Substitutions in a minibinder against Pseudomonas OrgA

Target, oxygen-regulated invasion protein OrgA (possibly a single domain): MSHAECLRRILVEPLFYLHPQRLTLPAGFDGPEARDLLNGVLLEGLETGAPPATPLTAVAKQWVLHWRHLPYIARLMGAYRLMPDLAQGAALLRLPLSLRQFAGYRLGARSGPPMECLPVSVEQVEAAGLNALWSWCAQVPPLLLERLILQFSEPVVRLHRQWPITEPDPALFFLAVQHARRYPNPD

Starting binder, 66 residues: KKKRMKKIIKFAIKALKKFFKFAIKIAKENGLDKEEFINLLFEIMQIFQDLFKFFKERDEIREKKK

Structure prediction before any mutation:
Amino acid sequence: MSHAECLRRILVEPLFYLHPQRLTLPAGFDGPEARDLLNGVLLEGLETGAPPATPLTAVAKQWVLHWRHLPYIARLMGAYRLMPDLAQGAALLRLPLSLRQFAGYRLGARSGPPMECLPVSVEQVEAAGLNALWSWCAQVPPLLLERLILQFSEPVVRLHRQWPITEPDPALFFLAVQHARRYPNPD
Amino acid sequence: KKKRMKKIIKFAIKALKKFFKFAIKIAKENGLDKEEFINLLFEIMQIFQDLFKFFKERDEIREKKK
Repeated sequence: MSHAECLRRILVEPLFYLHPQRLTLPAGFDGPEARDLLNGVLLEGLETGAPPATPLTAVAKQWVLHWRHLPYIARLMGAYRLMPDLAQGAALLRLPLSLRQFAGYRLGARSGPPMECLPVSVEQVEAAGLNALWSWCAQVPPLLLERLILQFSEPVVRLHRQWPITEPDPALFFLAVQHARRYPNPD
Repeated sequence: KKKRMKKIIKFAIKALKKFFKFAIKIAKENGLDKEEFINLLFEIMQIFQDLFKFFKERDEIREKKK
């Protein structure tokens, strides 16, 4: 699929990547007519689907190229950010091997949000990763930021919003993308 | 912002009407009894409830943006 076609689907077909917990379709409602209706409703609540006029940054290009993998990339980044908290108790041992491997990388300081309750939940890991993705807000078109939220469950988005946004970490993000390409999502 | 929510609600009502027509078509094509059809209508209402929750969440996010 071309880069332009990937971007088009992201902008005009939000049902393509909508998180399963946000909408469950009854039997017979997965056909093209029903999907077109649902996409139309979703788009009324989103910014216009026109492609941005300016060229995409390197980060935004990676978001588009790996759009449906961004929740997995978020889990990798979240596991890295929260590794000290995950190591307290048995939470780290319950993570899939891919996430444990990535959390063990030495990329520099870890700027995870403060954890009030232990053990760290899977939702907190994903929210920490969404929070890290959101740190790129100055370099990614707003219409992509808005659509990114659709890929995450309501509890994950709510947690992310409770935490401050840190500075973007290029090493963390680009290594997470590379790791995701080499070690496909275990789920 | 208020105009956007009114526009979303108006569009959602039009979509809801189309989904009810779609439900009648499914009921006829599959021979749904009264109970099965009522259950389908409840599922449609749940779809719109979930969409409304999402749009409410999104509006809250946009208000906090500054």

The OrgA site combines nonpolar loop residues (Leu23, Pro26, Phe29, Leu46) with a helical stretch carrying Leu37, Leu38, Val41 and Leu42. Charged residues, including Arg22, Glu44, Glu47, Glu146, Glu154 and Arg161, lie around them. The binder meets this surface with two helices. All structures and outcomes here are computed, so every statement about binding is a prediction and none is a measurement. Each mutant is compared with the parent sequence, the best design up to that point.

1. I44V+R62L leaves predicted affinity about level. Both substitutions are in binder helix 2. Val44 still packs against target Phe29, so the smaller side chain appears adequate. Leu62 gives up arginine's salt bridge to target Glu47 and simply rests against that residue. The parent sequence stays.

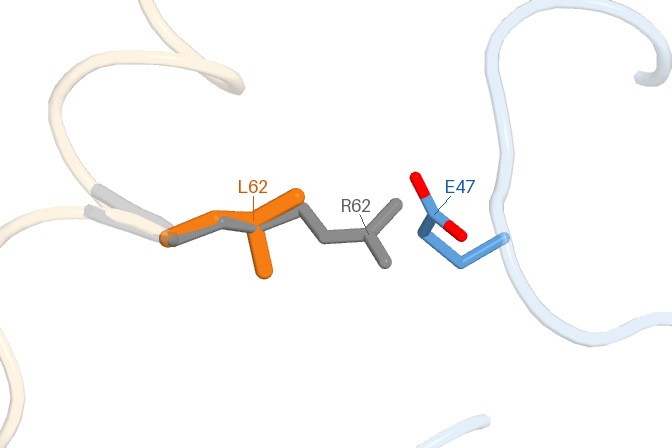
R62L beside target Glu47, with the old side chain gray, the new one orange and target residues blue. Each close-up shows one of several predicted models, with close polar atoms joined by dashes; the text goes by what most predictions agree on, which may be fewer bonds.

2. K53R+K65Q outperforms in silico and becomes the parent sequence. Neither helix 2 lysine holds a steady target contact, whereas Arg53 grazes target Glu154 and Gln65 grazes target Trp134. Binder Phe54 also trades target Arg22 for Leu46. Arginine suits an acidic neighbor, but such light contacts do not clearly explain the gain.

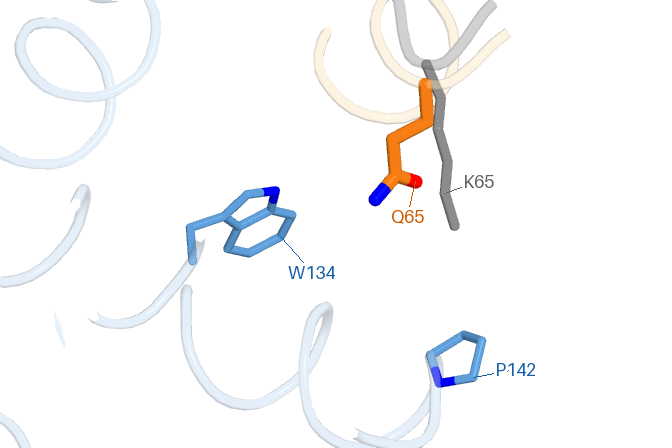
K65Q with target Trp134 and Pro142.

3. L40D+E57P is a far poorer predicted binder and is dropped. No reliable pose emerges. In the parent sequence, Leu40 covers target Pro26 and Phe29, and Glu57 pairs with target Arg22. A charge against nonpolar rings and a proline within helix 2 are both plausible causes.

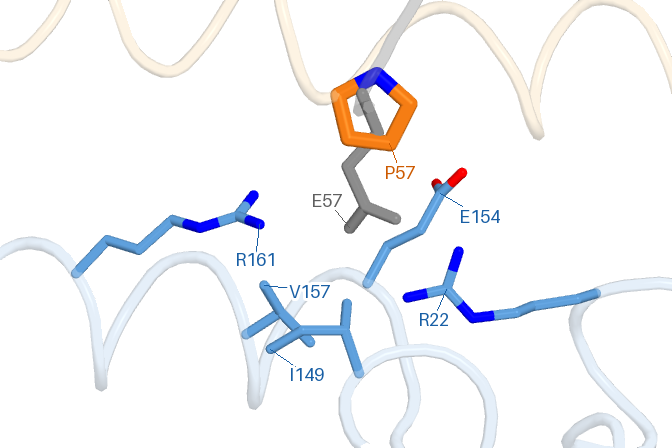
E57P with target Arg22, Ile149, Glu154, Val157 and Arg161.

4. With E43Q+I61W, predicted affinity rises, and both substitutions are carried forward. Gln43 keeps the glutamate's packing on target Pro26. Near the end of helix 2, Ile61 contacts target Ile149 and Arg161, while Trp61 spans Trp134 and Arg161, and binder Phe54 picks up Ile149. The broad indole may suit this aromatic and cationic pair, though its contribution is not isolated.

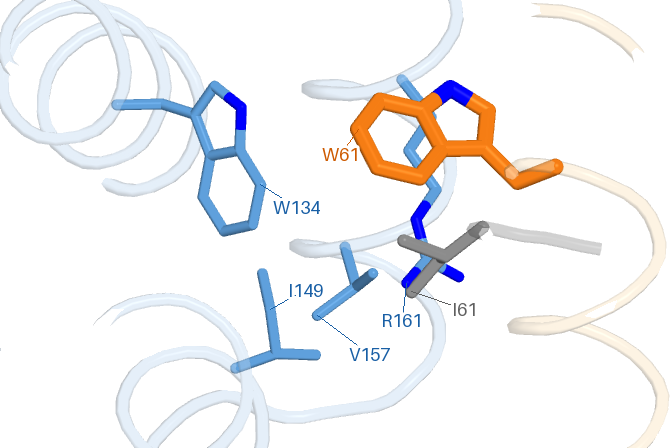
I61W with target Trp134, Ile149, Val157 and Arg161.

5. F19D+I26Y is far inferior by the score, so the parent sequence stands. The model cannot place this mutant with confidence. In helix 1, Phe19 normally lies against target Phe29, Ala34, Leu37 and Leu38, and Ile26 against Gly28 and Phe29. A carboxylate in that greasy patch is the likelier problem, although the bulkier tyrosine may contribute.

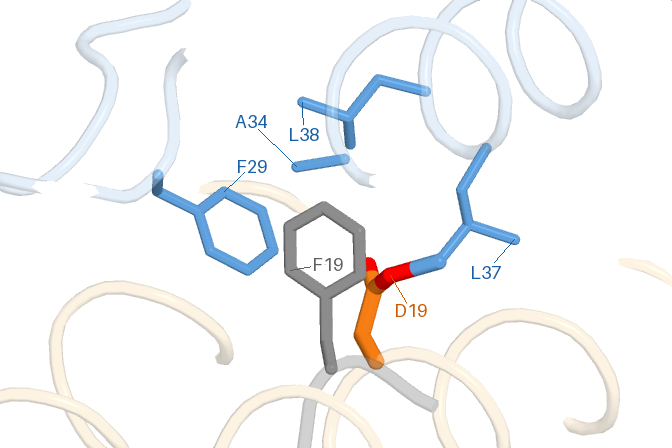
F19D with target Phe29, Ala34, Leu37 and Leu38.

6. R4A+F55W performs about the same in silico and is not kept. Ala4, in helix 1, loses arginine's salt bridge to target Glu47 and its hydrogen bond to the Leu46 backbone. Phe55 packs against target Leu42, Gly45 and Leu46, but Trp55 only brushes Val41 and Gly45. The pose shifts, bringing binder Ala15 onto target Val41 and binder Gln43 to Gly28 and Phe29, which may offset the losses.

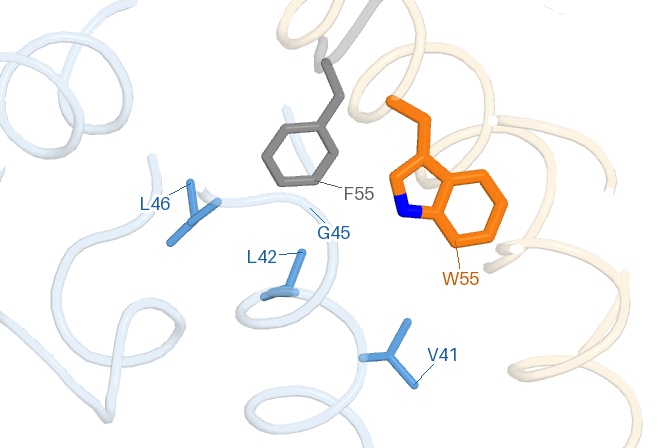
F55W with target Val41, Leu42, Gly45 and Leu46.

7. Q46Y underperforms in silico and is discarded. Neither glutamine nor tyrosine makes a steady target contact from this helix 2 position. Binder Leu51 loses its packing on target Leu23, which suggests an indirect effect, but the contacts do not show how it arises.

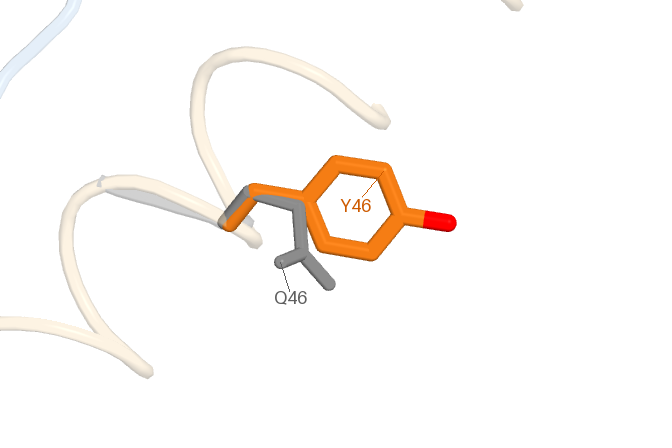
Q46Y, with no target residue close enough to be drawn.

8. For L51A+F54Y, predicted affinity falls sharply, and the parent sequence is retained. Leu51 reaches from helix 2 to target Leu23, whereas Ala51 holds no steady contact. Tyr54 keeps the phenylalanine's partners, target Arg22, Ile149 and Leu150. Lost nonpolar bulk at 51 is a reasonable explanation, though the added hydroxyl at 54 could also cost something.

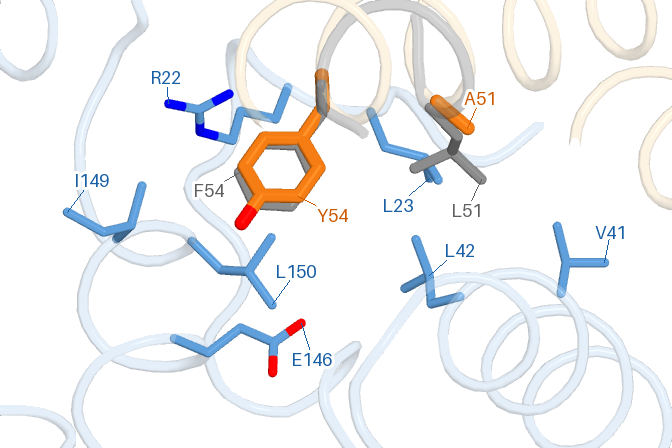
L51A+F54Y with target Arg22, Leu23, Val41, Leu42, Glu146, Ile149 and Leu150.

9. I8V+A15L+R58M is a poorer predicted binder and is set aside. In helix 1, Val8 keeps target Glu44 but loses Gly45, while Leu15 packs on Leu37 and Leu38 where alanine only skims Leu37 and Val41. In helix 2, Met58 touches target Leu46 but gives up arginine's salt bridge to Glu146 and hydrogen bond to the Gly45 backbone. The added packing apparently fails to repay these losses.

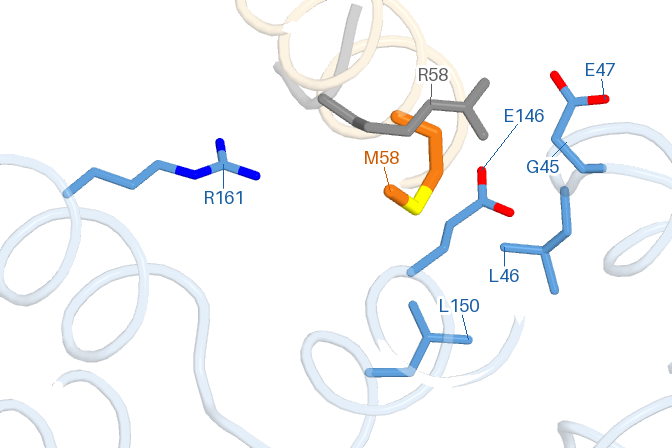
R58M with target Gly45, Leu46, Glu47, Glu146, Leu150 and Arg161.

10. L40F+R58Y is inferior by the score and is not adopted. Phe40 adds target Leu23 and Leu38 to the leucine's Pro26 and Phe29. Tyr58 lies against target Pro142 and Leu145, without arginine's polar links to Gly45 and Glu146. The pose shifts, and binder Gln43 and Ile44 come off target Pro26 and Phe29, respectively. The larger ring at 40 may displace its neighbors, and losing Arg58 again accompanies a decline.

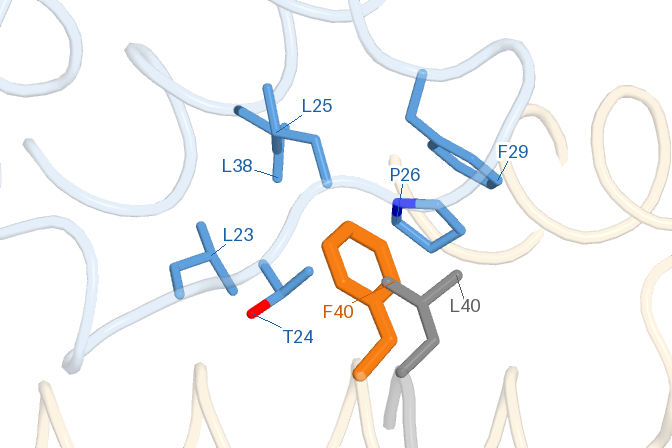
L40F with target Leu23, Thr24, Leu25, Pro26, Phe29 and Leu38, the old binder laid onto the new pose.

11. I8V+E57D+R62H underperforms by a wide margin in silico, leaving the parent sequence in place. Val8 holds neither of isoleucine's contacts with target Glu44 and Gly45. Asp57 gains a salt bridge to target Arg158 but, like glutamate, sits near the similarly charged Glu154. His62 loses arginine's salt bridges to target Glu47 and Glu146. That loss may matter, yet mutant 1 tolerates leucine here, so it is not a sufficient explanation.

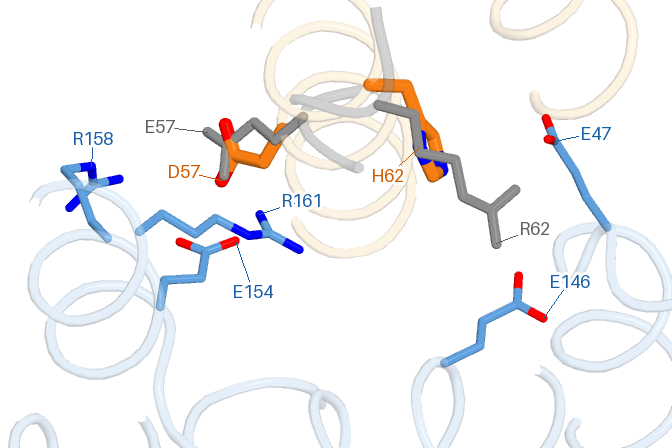
E57D+R62H with target Glu47, Glu146, Glu154, Arg158 and Arg161.

12. With R4V+E57N, predicted affinity falls steeply, and the mutant is dropped. Val4 loses arginine's links to target Leu46 and Glu47. Asn57 replaces a like-charge approach to target Glu154 with a hydrogen bond, while binder Phe54 moves from Arg22 and Ile149 to Leu42. Since mutant 6 loses Arg4 without a net penalty, these contacts leave the size of the fall unexplained.

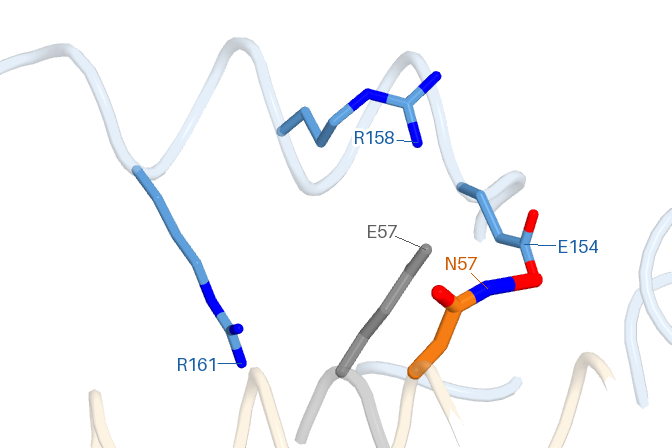
E57N with target Glu154, Arg158 and Arg161.

13. F22Y+I44V+E57N is superior by the score and becomes the parent sequence. In helix 1, Tyr22 keeps target Phe29, Glu33 and Ala34, though not Leu37, and in helix 2 Val44 stays on Phe29. Asn57 hydrogen-bonds to target Arg22 and lies against Glu154 without glutamate's repulsion. The pose shifts, and binder Gln43 gains target Phe29 and a hydrogen bond to the Gly28 backbone. Asn57 also appears in mutant 12, so any benefit from it seems to depend on its companions.

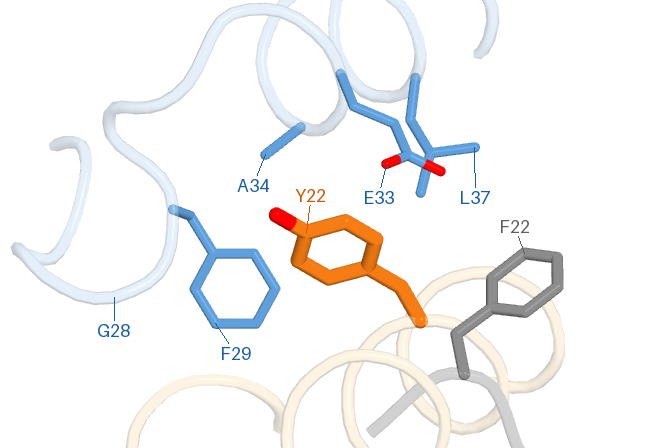
F22Y with target Gly28, Phe29, Glu33, Ala34 and Leu37, the old binder laid onto the new pose.

14. Q46Y+R62Q is a much poorer predicted binder and is not carried forward. Tyr46 again finds no steady partner. Arg62 hydrogen-bonds to the target Gly45 backbone, whereas Gln62 only grazes Glu146. Binder Gln43 also loses target Gly28 and Phe29, and binder Asn57 moves its hydrogen bond from Arg22 to Glu154. Q46Y is unfavorable alone on an earlier parent sequence, so R62Q cannot take all the blame.

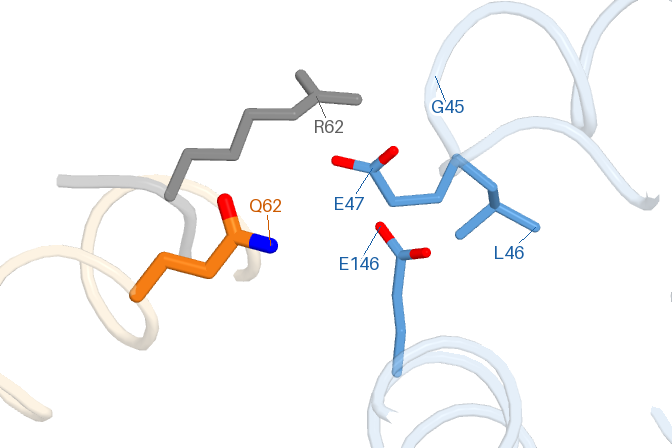
R62Q with target Gly45, Leu46, Glu47 and Glu146.

15. F11L outperforms in silico and is kept. In helix 1, Phe11 makes only glancing contact with target Glu44, while Leu11 packs against it. The gain belongs to this single substitution, perhaps because a smaller, flexible side chain fits the glutamate's aliphatic stem better than a rigid ring does.

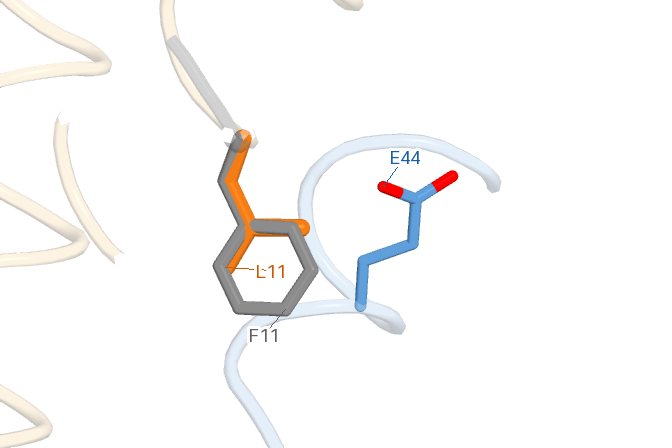
F11L with target Glu44.

The best design is mutant 15, carrying F11L+F22Y+E43Q+I44V+K53R+E57N+I61W+K65Q. It is a far better predicted binder than the starting design, and its interface is modeled with confidence.

Final binder: KKKRMKKIIKLAIKALKKFFKYAIKIAKENGLDKEEFINLLFQVMQIFQDLFRFFKNRDEWREKQK

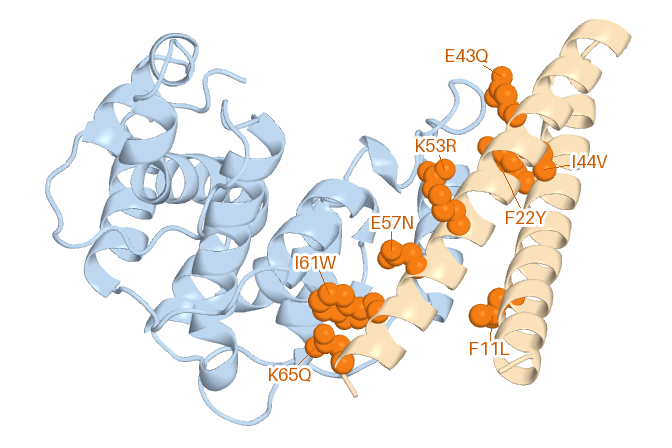
The final complex, with the target pale blue, the binder pale orange and side chains that differ from the start as orange spheres.

The predictions favor a nonpolar center on the binder. Phe19, Tyr22, Leu40, Val44 and Ile47 surround target Phe29, while binder Leu51, Phe54 and Phe55 cover the surface formed by Leu23, Val41, Leu42, Leu46 and Leu150. Leucine is preferred to phenylalanine at binder position 11, opposite target Glu44, and tryptophan fits at 61, among target Trp134, Ile149 and Arg161.

At the rim, the favored designs use polar side chains matched to the target: Arg53 for Glu154, Arg62 for Gly45 and Glu146, and neutral amides at 43, 57 and 65 for the Gly28 backbone, Arg22 and Arg161, respectively. They also keep Arg58, which in the final model packs on target Leu46 and Leu150.

The predictions argue against tyrosine at binder position 46. With less certainty, because these substitutions are tested only in combination, they also disfavor aspartate at 19 or 40, phenylalanine at 40, proline or aspartate at 57, shortening Ile8 or Leu51, methionine or tyrosine at 58, and histidine or glutamine at 62.